# Reading a minibinder interface one variant at a time

Target sequence: MFIYDSTGKLKGYLDFLKGDGPERKTNDNVNFAFNNLVNAWLMGVNILKRGEYARALESLSYVQKYVLQLIRIRENNVERWLNATKNLEYDLSEEAYAEYVSITSKLDEEELYRTYSNALHVVEGLVLVLADYYQFDINLKFLKKLHLQLTNWS

Starting minibinder, 92 residues: MDLIERVLAQEPDDTPKTRKAKRIAKVIARAIEKEGKKVTKSVVQFVLASVRNYQRDGDKQLLKEQLTYLAILEYDDEKLAKALIKVVNKEV

This is the structural model for those sequences.
Amino acid sequence: MFIYDSTGKLKGYLDFLKGDGPERKTNDNVNFAFNNLVNAWLMGVNILKRGEYARALESLSYVQKYVLQLIRIRENNVERWLNATKNLEYDLSEEAYAEYVSITSKLDEEELYRTYSNALHVVEGLVLVLADYYQFDINLKFLKKLHLQLTNWS
Amino acid sequence: MDLIERVLAQEPDDTPKTRKAKRIAKVIARAIEKEGKKVTKSVVQFVLASVRNYQRDGDKQLLKEQLTYLAILEYDDEKLAKALIKVVNKEV
């Protein structure tokens, strides 16, 4: 299966609809979601530091997308991996759904800073679990350096 | 086909915009190699994502900042950061 999301190409989606969808719990997919997550998170934090809160909220939607893809892999609930919010309230455990809730925000400076911080904590927890089953190209040292970006805010 | 080309080939070539993003991402990834750094699949994906973001918002300064973060956080190399900024200024 060759889905990299930037274009919305849906051959794998059509196969998914037939009920014999592509394998989603793969090292490639975990790294794809993680790498894009980190990229979107860094972008959003930089936009937030500029005081562009609407752009930061927009960028948060990409962070949410990739975090959710990792959550679904951890939850072994990958049928809707490419359309990850569909049926989410019923697909996720209470704990996983609460993680997703913790990374939602209203358009507010304080809420956005809190939410970007929450996203990093959720990702750290995801990596700890998923690293038992998958090999991440970017190691946990990089993730710790991201925490330092948060603590040096303001 | 080497790693950089293989990773970029996984992105469909269905529009001129996508082809341009892959060309720019390749130039940047090759500059990282030229500075003596190992370029992993994840690094190529990070670079491509940064270029795609630039295509959406036109924010060249943000692209430079993303590449600076990559150089510092992944490679701990300020000289690389400066080299990548020069590549963006020249090629983007």

The target is a lincosamide nucleotidyltransferase-like C-terminal domain-containing protein from Bacillales, possibly just one domain of it. The site is mostly helical, running from the target's D28 to Y62 and taking in a second stretch from D137 to Q149. The binder meets it mainly with helices 3 and 4.

All structures and binding outcomes here are computed, not measured. Every mutation is in the binder, and each variant is compared with the parent sequence, the best design up to that point.

## Helix 3 and the target's N39

The first variant has P to F at position 12, in a loop with no lasting target contact, and S to M at position 50, where serine hydrogen-bonds to the target's N39. Does it gain or lose predicted affinity?

It loses affinity in the prediction. F12 finds no partner, M50 only grazes N39, and the binder's F46 loses its backbone hydrogen bond to N39 and its contact with the target's L42. A small polar side chain probably suits position 50 better, though the two mutations are not separated.

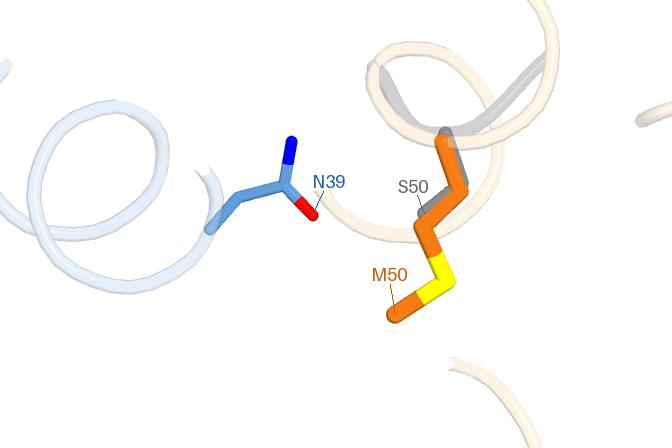
S to M at position 50 beside the target's N39, with the old side chain gray, the new one orange and target residues blue. Each close-up shows one of several predicted models, with close polar atoms joined by dashes; some don't hold up in repeat predictions, and the text doesn't count them.

The binder's F46 rests against the target's N39 and L42, and its backbone hydrogen-bonds to N39. Does F to L at position 46 make a weaker binder?

Yes, it is predicted to be weaker. L46 touches the target's N35, N39 and I138, without the L42 contact or the hydrogen bond. Branched leucine may fill this space less well than a flat ring.

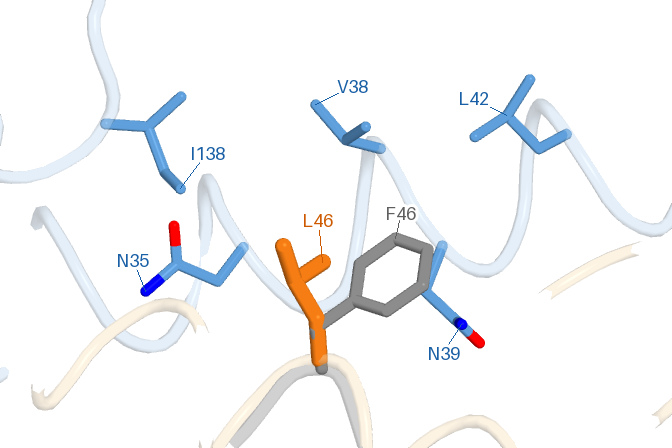
F to L at position 46, with the target's N35, V38, N39, L42 and I138.

## Around the target's R50 and Y62

Q61, on helix 4, only brushes the target's R50. Would Q to Y at position 61 bind less well than the parent sequence?

No, it is expected to bind about as well, and the parent stays. Tyrosine also just brushes R50, so the ring appears to add little here.

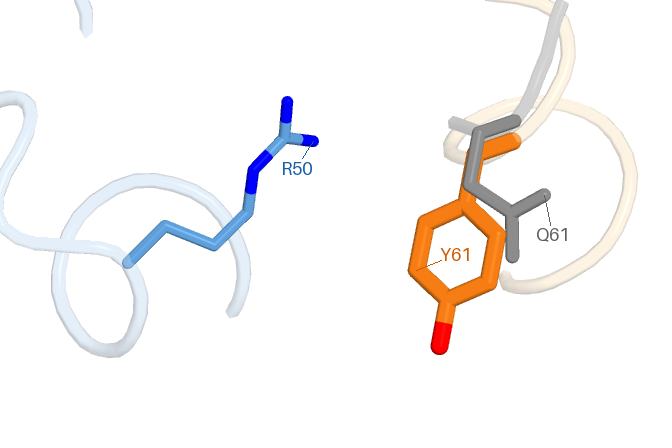
Q to Y at position 61, near the target's R50.

The binder's R56 lies against the target's Y62, and its E65 forms a salt bridge with the target's R50. Should R to A at position 56, together with E to Y at position 65, be avoided?

Yes, predicted binding drops sharply, and no reliable bound structure emerges. Alanine lacks arginine's reach and tyrosine lacks glutamate's charge, so either mutation could be responsible.

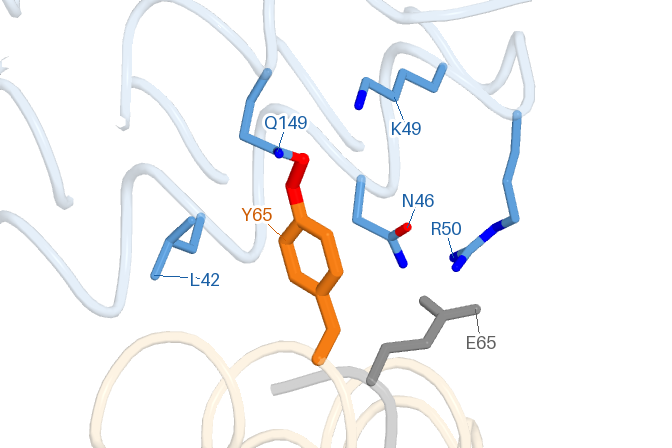
E to Y at position 65, with the target's L42, N46, K49, R50 and Q149.

## The early turns of helix 3

K41 makes a salt bridge with the target's D28, while Q45 touches the target's F32 and hydrogen-bonds to its N35. Would K to H at position 41 and Q to W at position 45 disrupt binding?

Yes, modelled binding is weaker. H41 merely skims the target's D137, and W45 lies against its F32 and N36. Both original polar links are gone, and the new packing apparently cannot repay them.

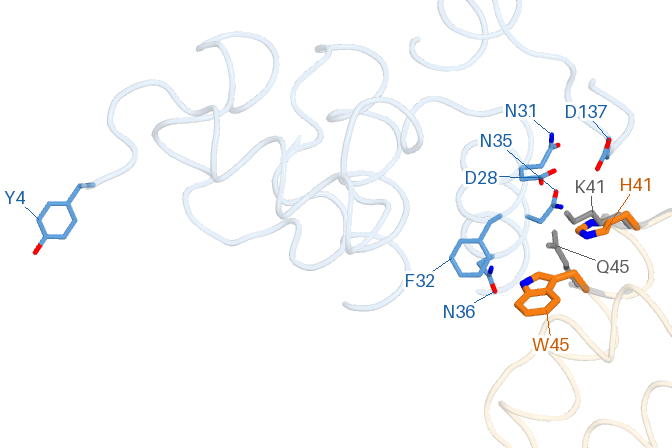
K to H at position 41 and Q to W at position 45, with target residues including D28, F32, N35, N36 and D137.

Can F to M at position 46, with R to F at position 52, out-bind the parent sequence? F46 touches the target's N39 and L42, while R52 has no regular partner.

No, the prediction is a tie, and neither mutation is kept. M46 shifts to the target's N35 and I138, and F52 stays out of contact. Flexible methionine may adapt better than leucine, but the contacts do not explain the difference, and F52 could play a part.

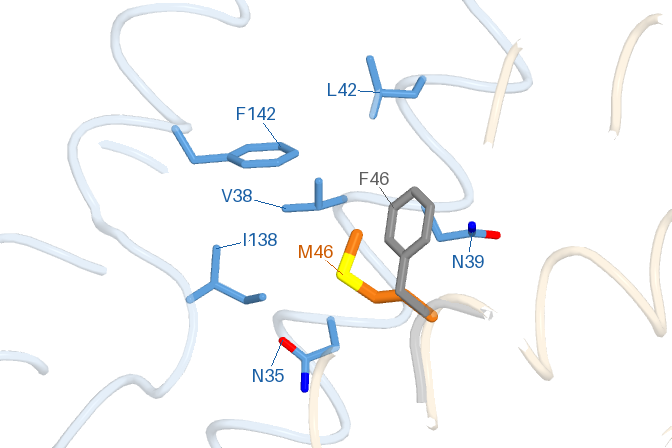
F to M at position 46, with target residues including N35, N39, L42 and I138.

Both F46 and A49 sit against the target's N39. Is affinity gained or lost with F to S at position 46 and A to N at position 49?

Predicted affinity falls steeply, with no dependable placement of the binder. Serine probably leaves the ring's space empty, and asparagine may crowd N39.

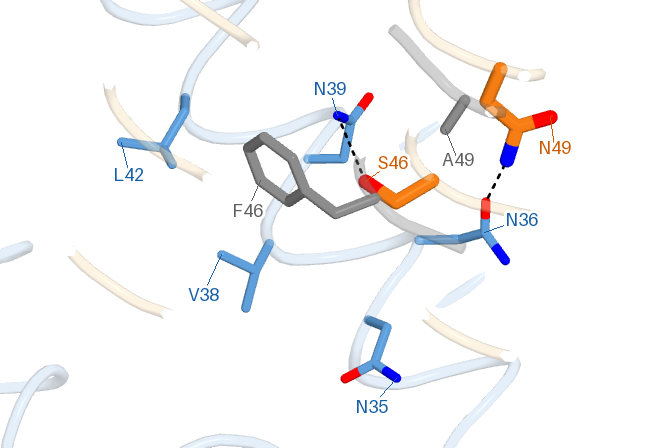
F to S at position 46 and A to N at position 49, with the target's N35, N36, V38, N39 and L42.

## Helices 3 and 4 along the target's L42 and M43

Q66 hydrogen-bonds to the target's backbone at N39 and M43 and leans on M43, whereas T68 makes no persistent contact. Do Q to K at position 66 and T to S at position 68 weaken the binder?

Yes, greatly, by the computation, which gives no trustworthy complex. Position 66 is the likelier cause, since lysine replaces an amide that can both donate and accept hydrogen bonds with a charge that is costly to bury.

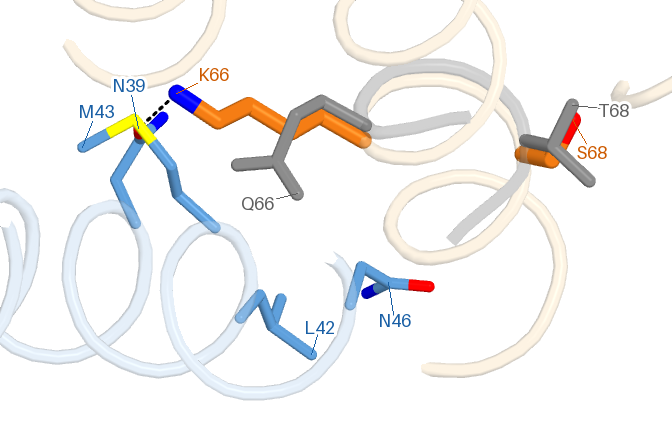
Q to K at position 66 and T to S at position 68, with the target's N39, L42, M43 and N46.

T40, in a loop, lightly touches the target's D137, and F46 covers its N39 and L42. Would T to A at position 40 with F to A at position 46 bind less well?

Yes, far less well in the prediction, with no credible binding arrangement. As with serine, shrinking position 46 plausibly leaves a cavity, although losing T40 might also unsettle the start of helix 3.

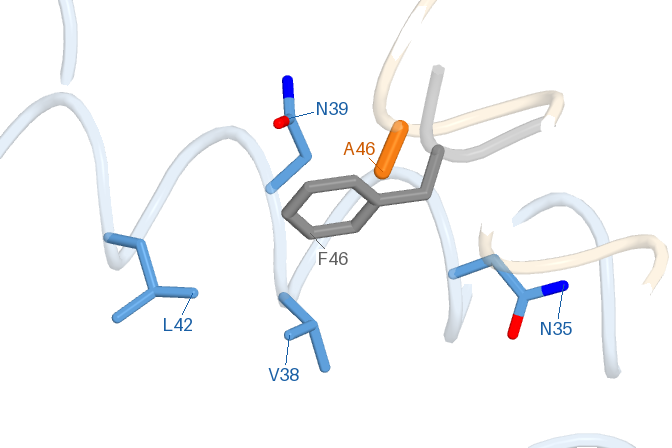
F to A at position 46, with the target's N35, V38, N39 and L42.

The binder's L62 nestles against the target's M43 and I47, and F46 against its N39 and L42. Should F to Y at position 46 with L to F at position 62 be avoided?

Yes, computed binding drops a long way. Y46 keeps N39 but loses L42. F62 trades I47 for the target's N46 and R50, and the binder's D59 loses its salt bridge to the target's R55. Added bulk at either position may disturb the fit.

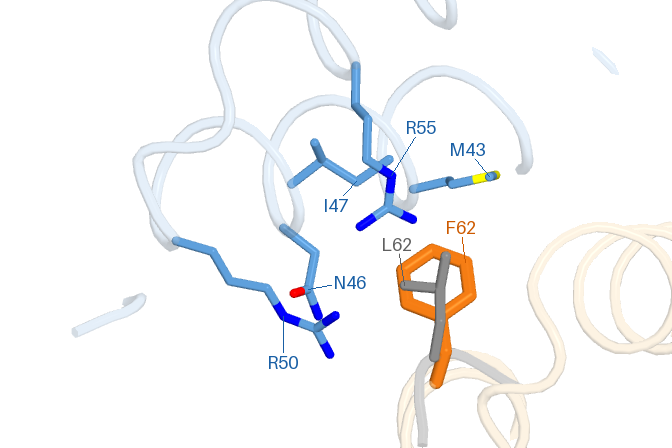
L to F at position 62, with the target's M43, N46, I47, R50 and R55.

Would L to E at position 62 alone, replacing that leucine against the target's M43 and I47, disrupt binding?

No, predicted binding looks undisturbed, and the parent stays. E62 keeps M43 and hydrogen-bonds to the target's N46, which may offset the loss of I47 and of the binder's Q66 contacts with M43.

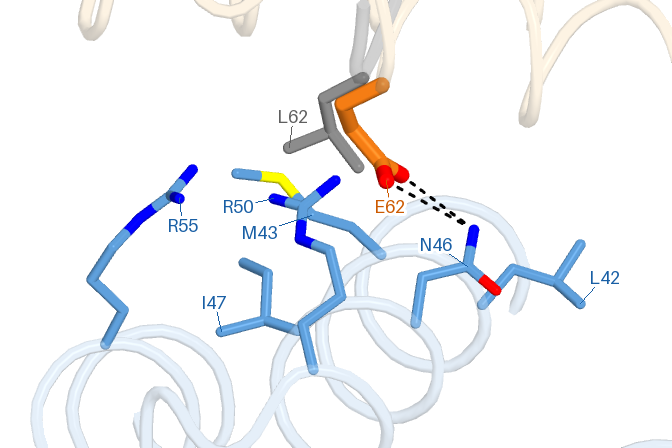
L to E at position 62, with target residues including M43, N46 and I47.

F46 and S50 both hydrogen-bond to the target's N39, F46 through its backbone. Can F to H at position 46 with S to R at position 50 out-bind the parent sequence?

No, it is predicted to fall far short, and its position on the target is uncertain. Histidine is smaller and more polar than phenylalanine, and arginine may be too long for serine's place.

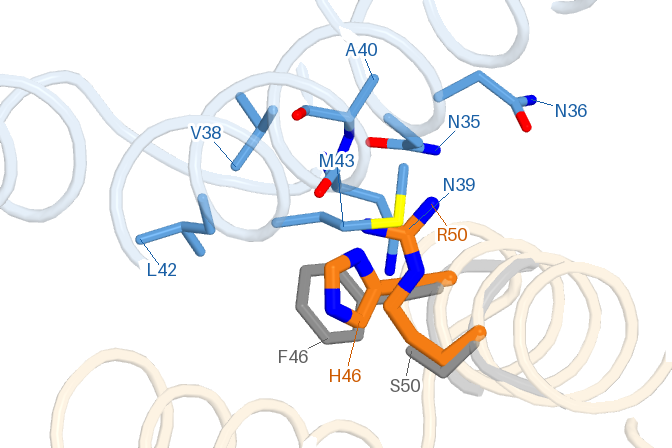
F to H at position 46 and S to R at position 50, laid onto the parent's pose, with target residues including N39, L42 and M43.

## Across the site from F142 to R55

E74, on helix 4, makes only glancing contact with the target's I138 and F142. Does E to L at position 74 gain or lose affinity?

It gains predicted affinity and becomes the parent sequence. L74 settles against F142, and the binder's L73 adds contact with the target's Q149. A nonpolar side chain likely suits this hydrophobic patch better than a carboxylate, which prefers water.

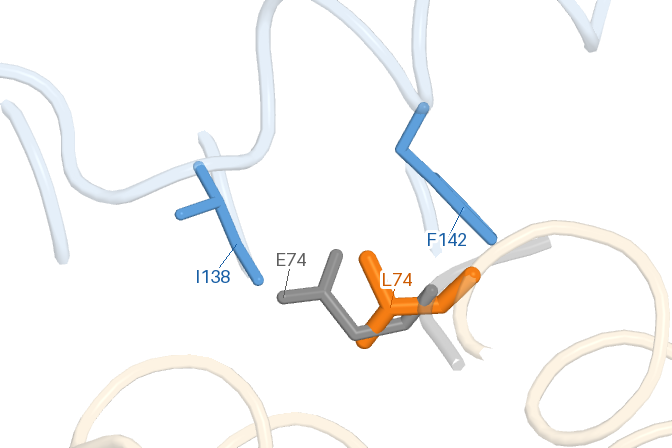
E to L at position 74, with the target's I138 and F142.

F46 now touches the target's V38 and N39, and D59 forms salt bridges with its R50 and R55. Do F to I at position 46 and D to N at position 59 make a weaker binder?

Yes, a much weaker one is predicted. I46 reaches only the target's N35, N59 hardly meets R50, and the binder's E65 also loses its R50 salt bridge. Removing a charge beside two arginines is probably costly, and isoleucine may fit poorly too.

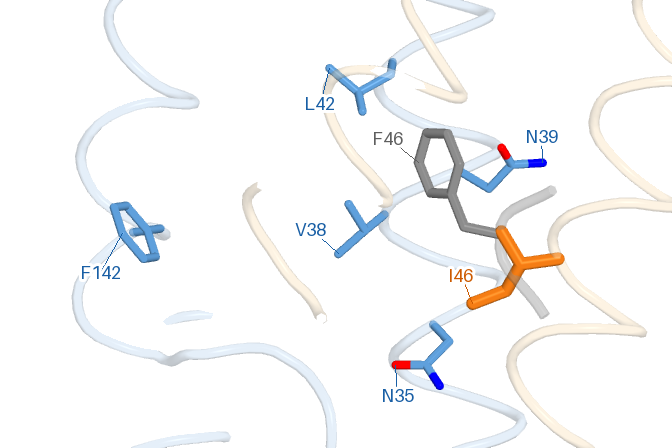
F to I at position 46, with the target's N35, V38, N39, L42 and F142.

T18, on helix 2, has no stable target contact. Y69 spans the target's L42, N46 and Q149 and hydrogen-bonds to N46. Would T to A at position 18 with Y to N at position 69 bind less well?

No, it is expected to bind better, and both mutations carry forward. A18 remains out of contact and N69 retains only L42, so the contacts do not explain the gain. Alanine may steady helix 2, or the smaller N69 may ease the fit.

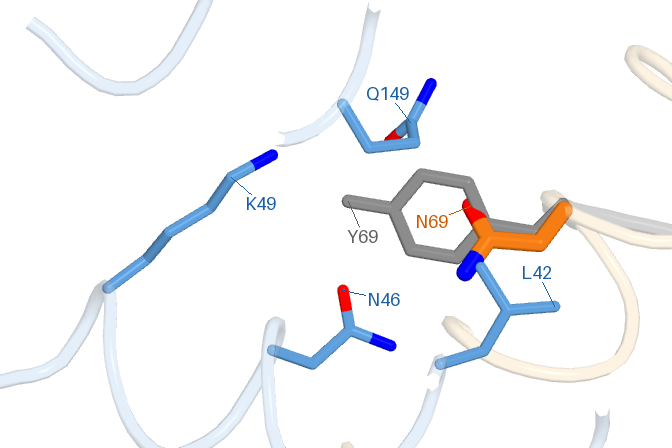
Y to N at position 69, with the target's L42, N46, K49 and Q149.

A49 sits against the target's N39. Should A to T at position 49 be avoided?

Not necessarily; it is neutral in the prediction and is not adopted. T49 keeps N39 and hydrogen-bonds to the target's N36, while the binder's F46 loses the target's V38. These changes may cancel.

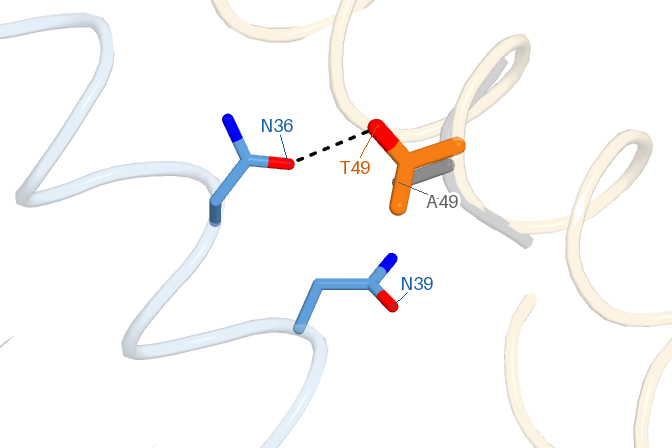
A to T at position 49, with the target's N36 and N39.

V27, on helix 2, has no consistent target contact, and D57 makes a salt bridge with the target's R55. Would V to P at position 27 with D to T at position 57 disrupt binding?

No, they enhance predicted binding, and both are kept. P27 makes no contact, and T57 only grazes R55. However, the binder's N53, R56 and N69 gain hydrogen bonds to the target's N39, Y62 and N46, respectively. A small repositioning may outweigh the lost salt bridge, but neither mutation can take the credit alone, especially as proline usually strains a helix.

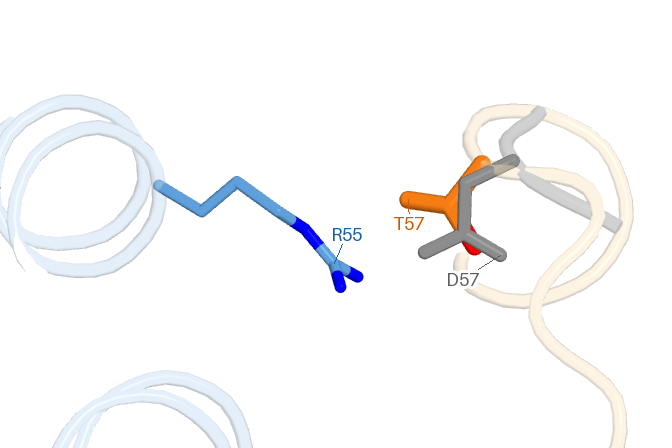
D to T at position 57, near the target's R55.

## What this target wants from a binder

The best design carries A18, P27, T57, N69 and L74. It is predicted to bind far better than the starting design, with a confidently modelled interface.

Final sequence: MDLIERVLAQEPDDTPKARKAKRIAKPIARAIEKEGKKVTKSVVQFVLASVRNYQRTGDKQLLKEQLTNLAILLYDDEKLAKALIKVVNKEV

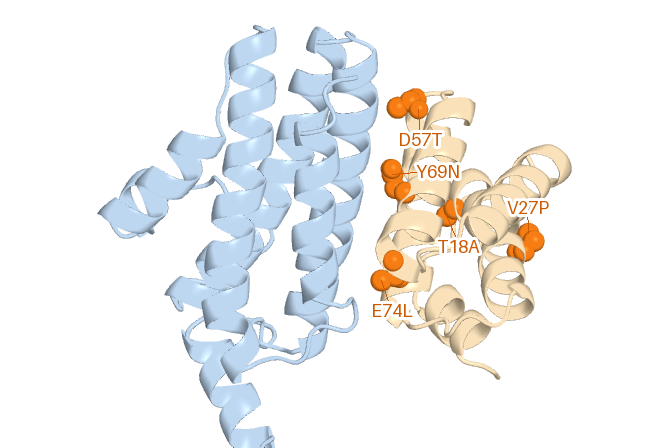
The final complex, with the target pale blue, the binder pale orange and side chains that differ from the start as orange spheres.

The predictions favor phenylalanine at binder position 46, against the target's V38, N39 and L42. Only a methionine variant matches it. Around the target's N39, they favor a small residue at 49 and neutral hydrogen-bonding side chains at 50, 53 and 66.

Toward the edges, they favor keeping the binder's K41 for the target's D28, S42 and Q45 for N35, R56 for Y62, and acidic D59 and E65 for R50. The binder's L73 and L74 cover the target's F142, and leucine at 74 is the one improvement traced to a single mutation. Position 62 takes leucine or glutamate, while 57 can do without its charge and 69 without its ring.

The predictions disfavor leucine at 46. With less certainty, because these mutations come in pairs, they also disfavor small, polar or β-branched residues at 46, long side chains at 50, lysine at 66 and loss of the charges at 41, 59 or 65.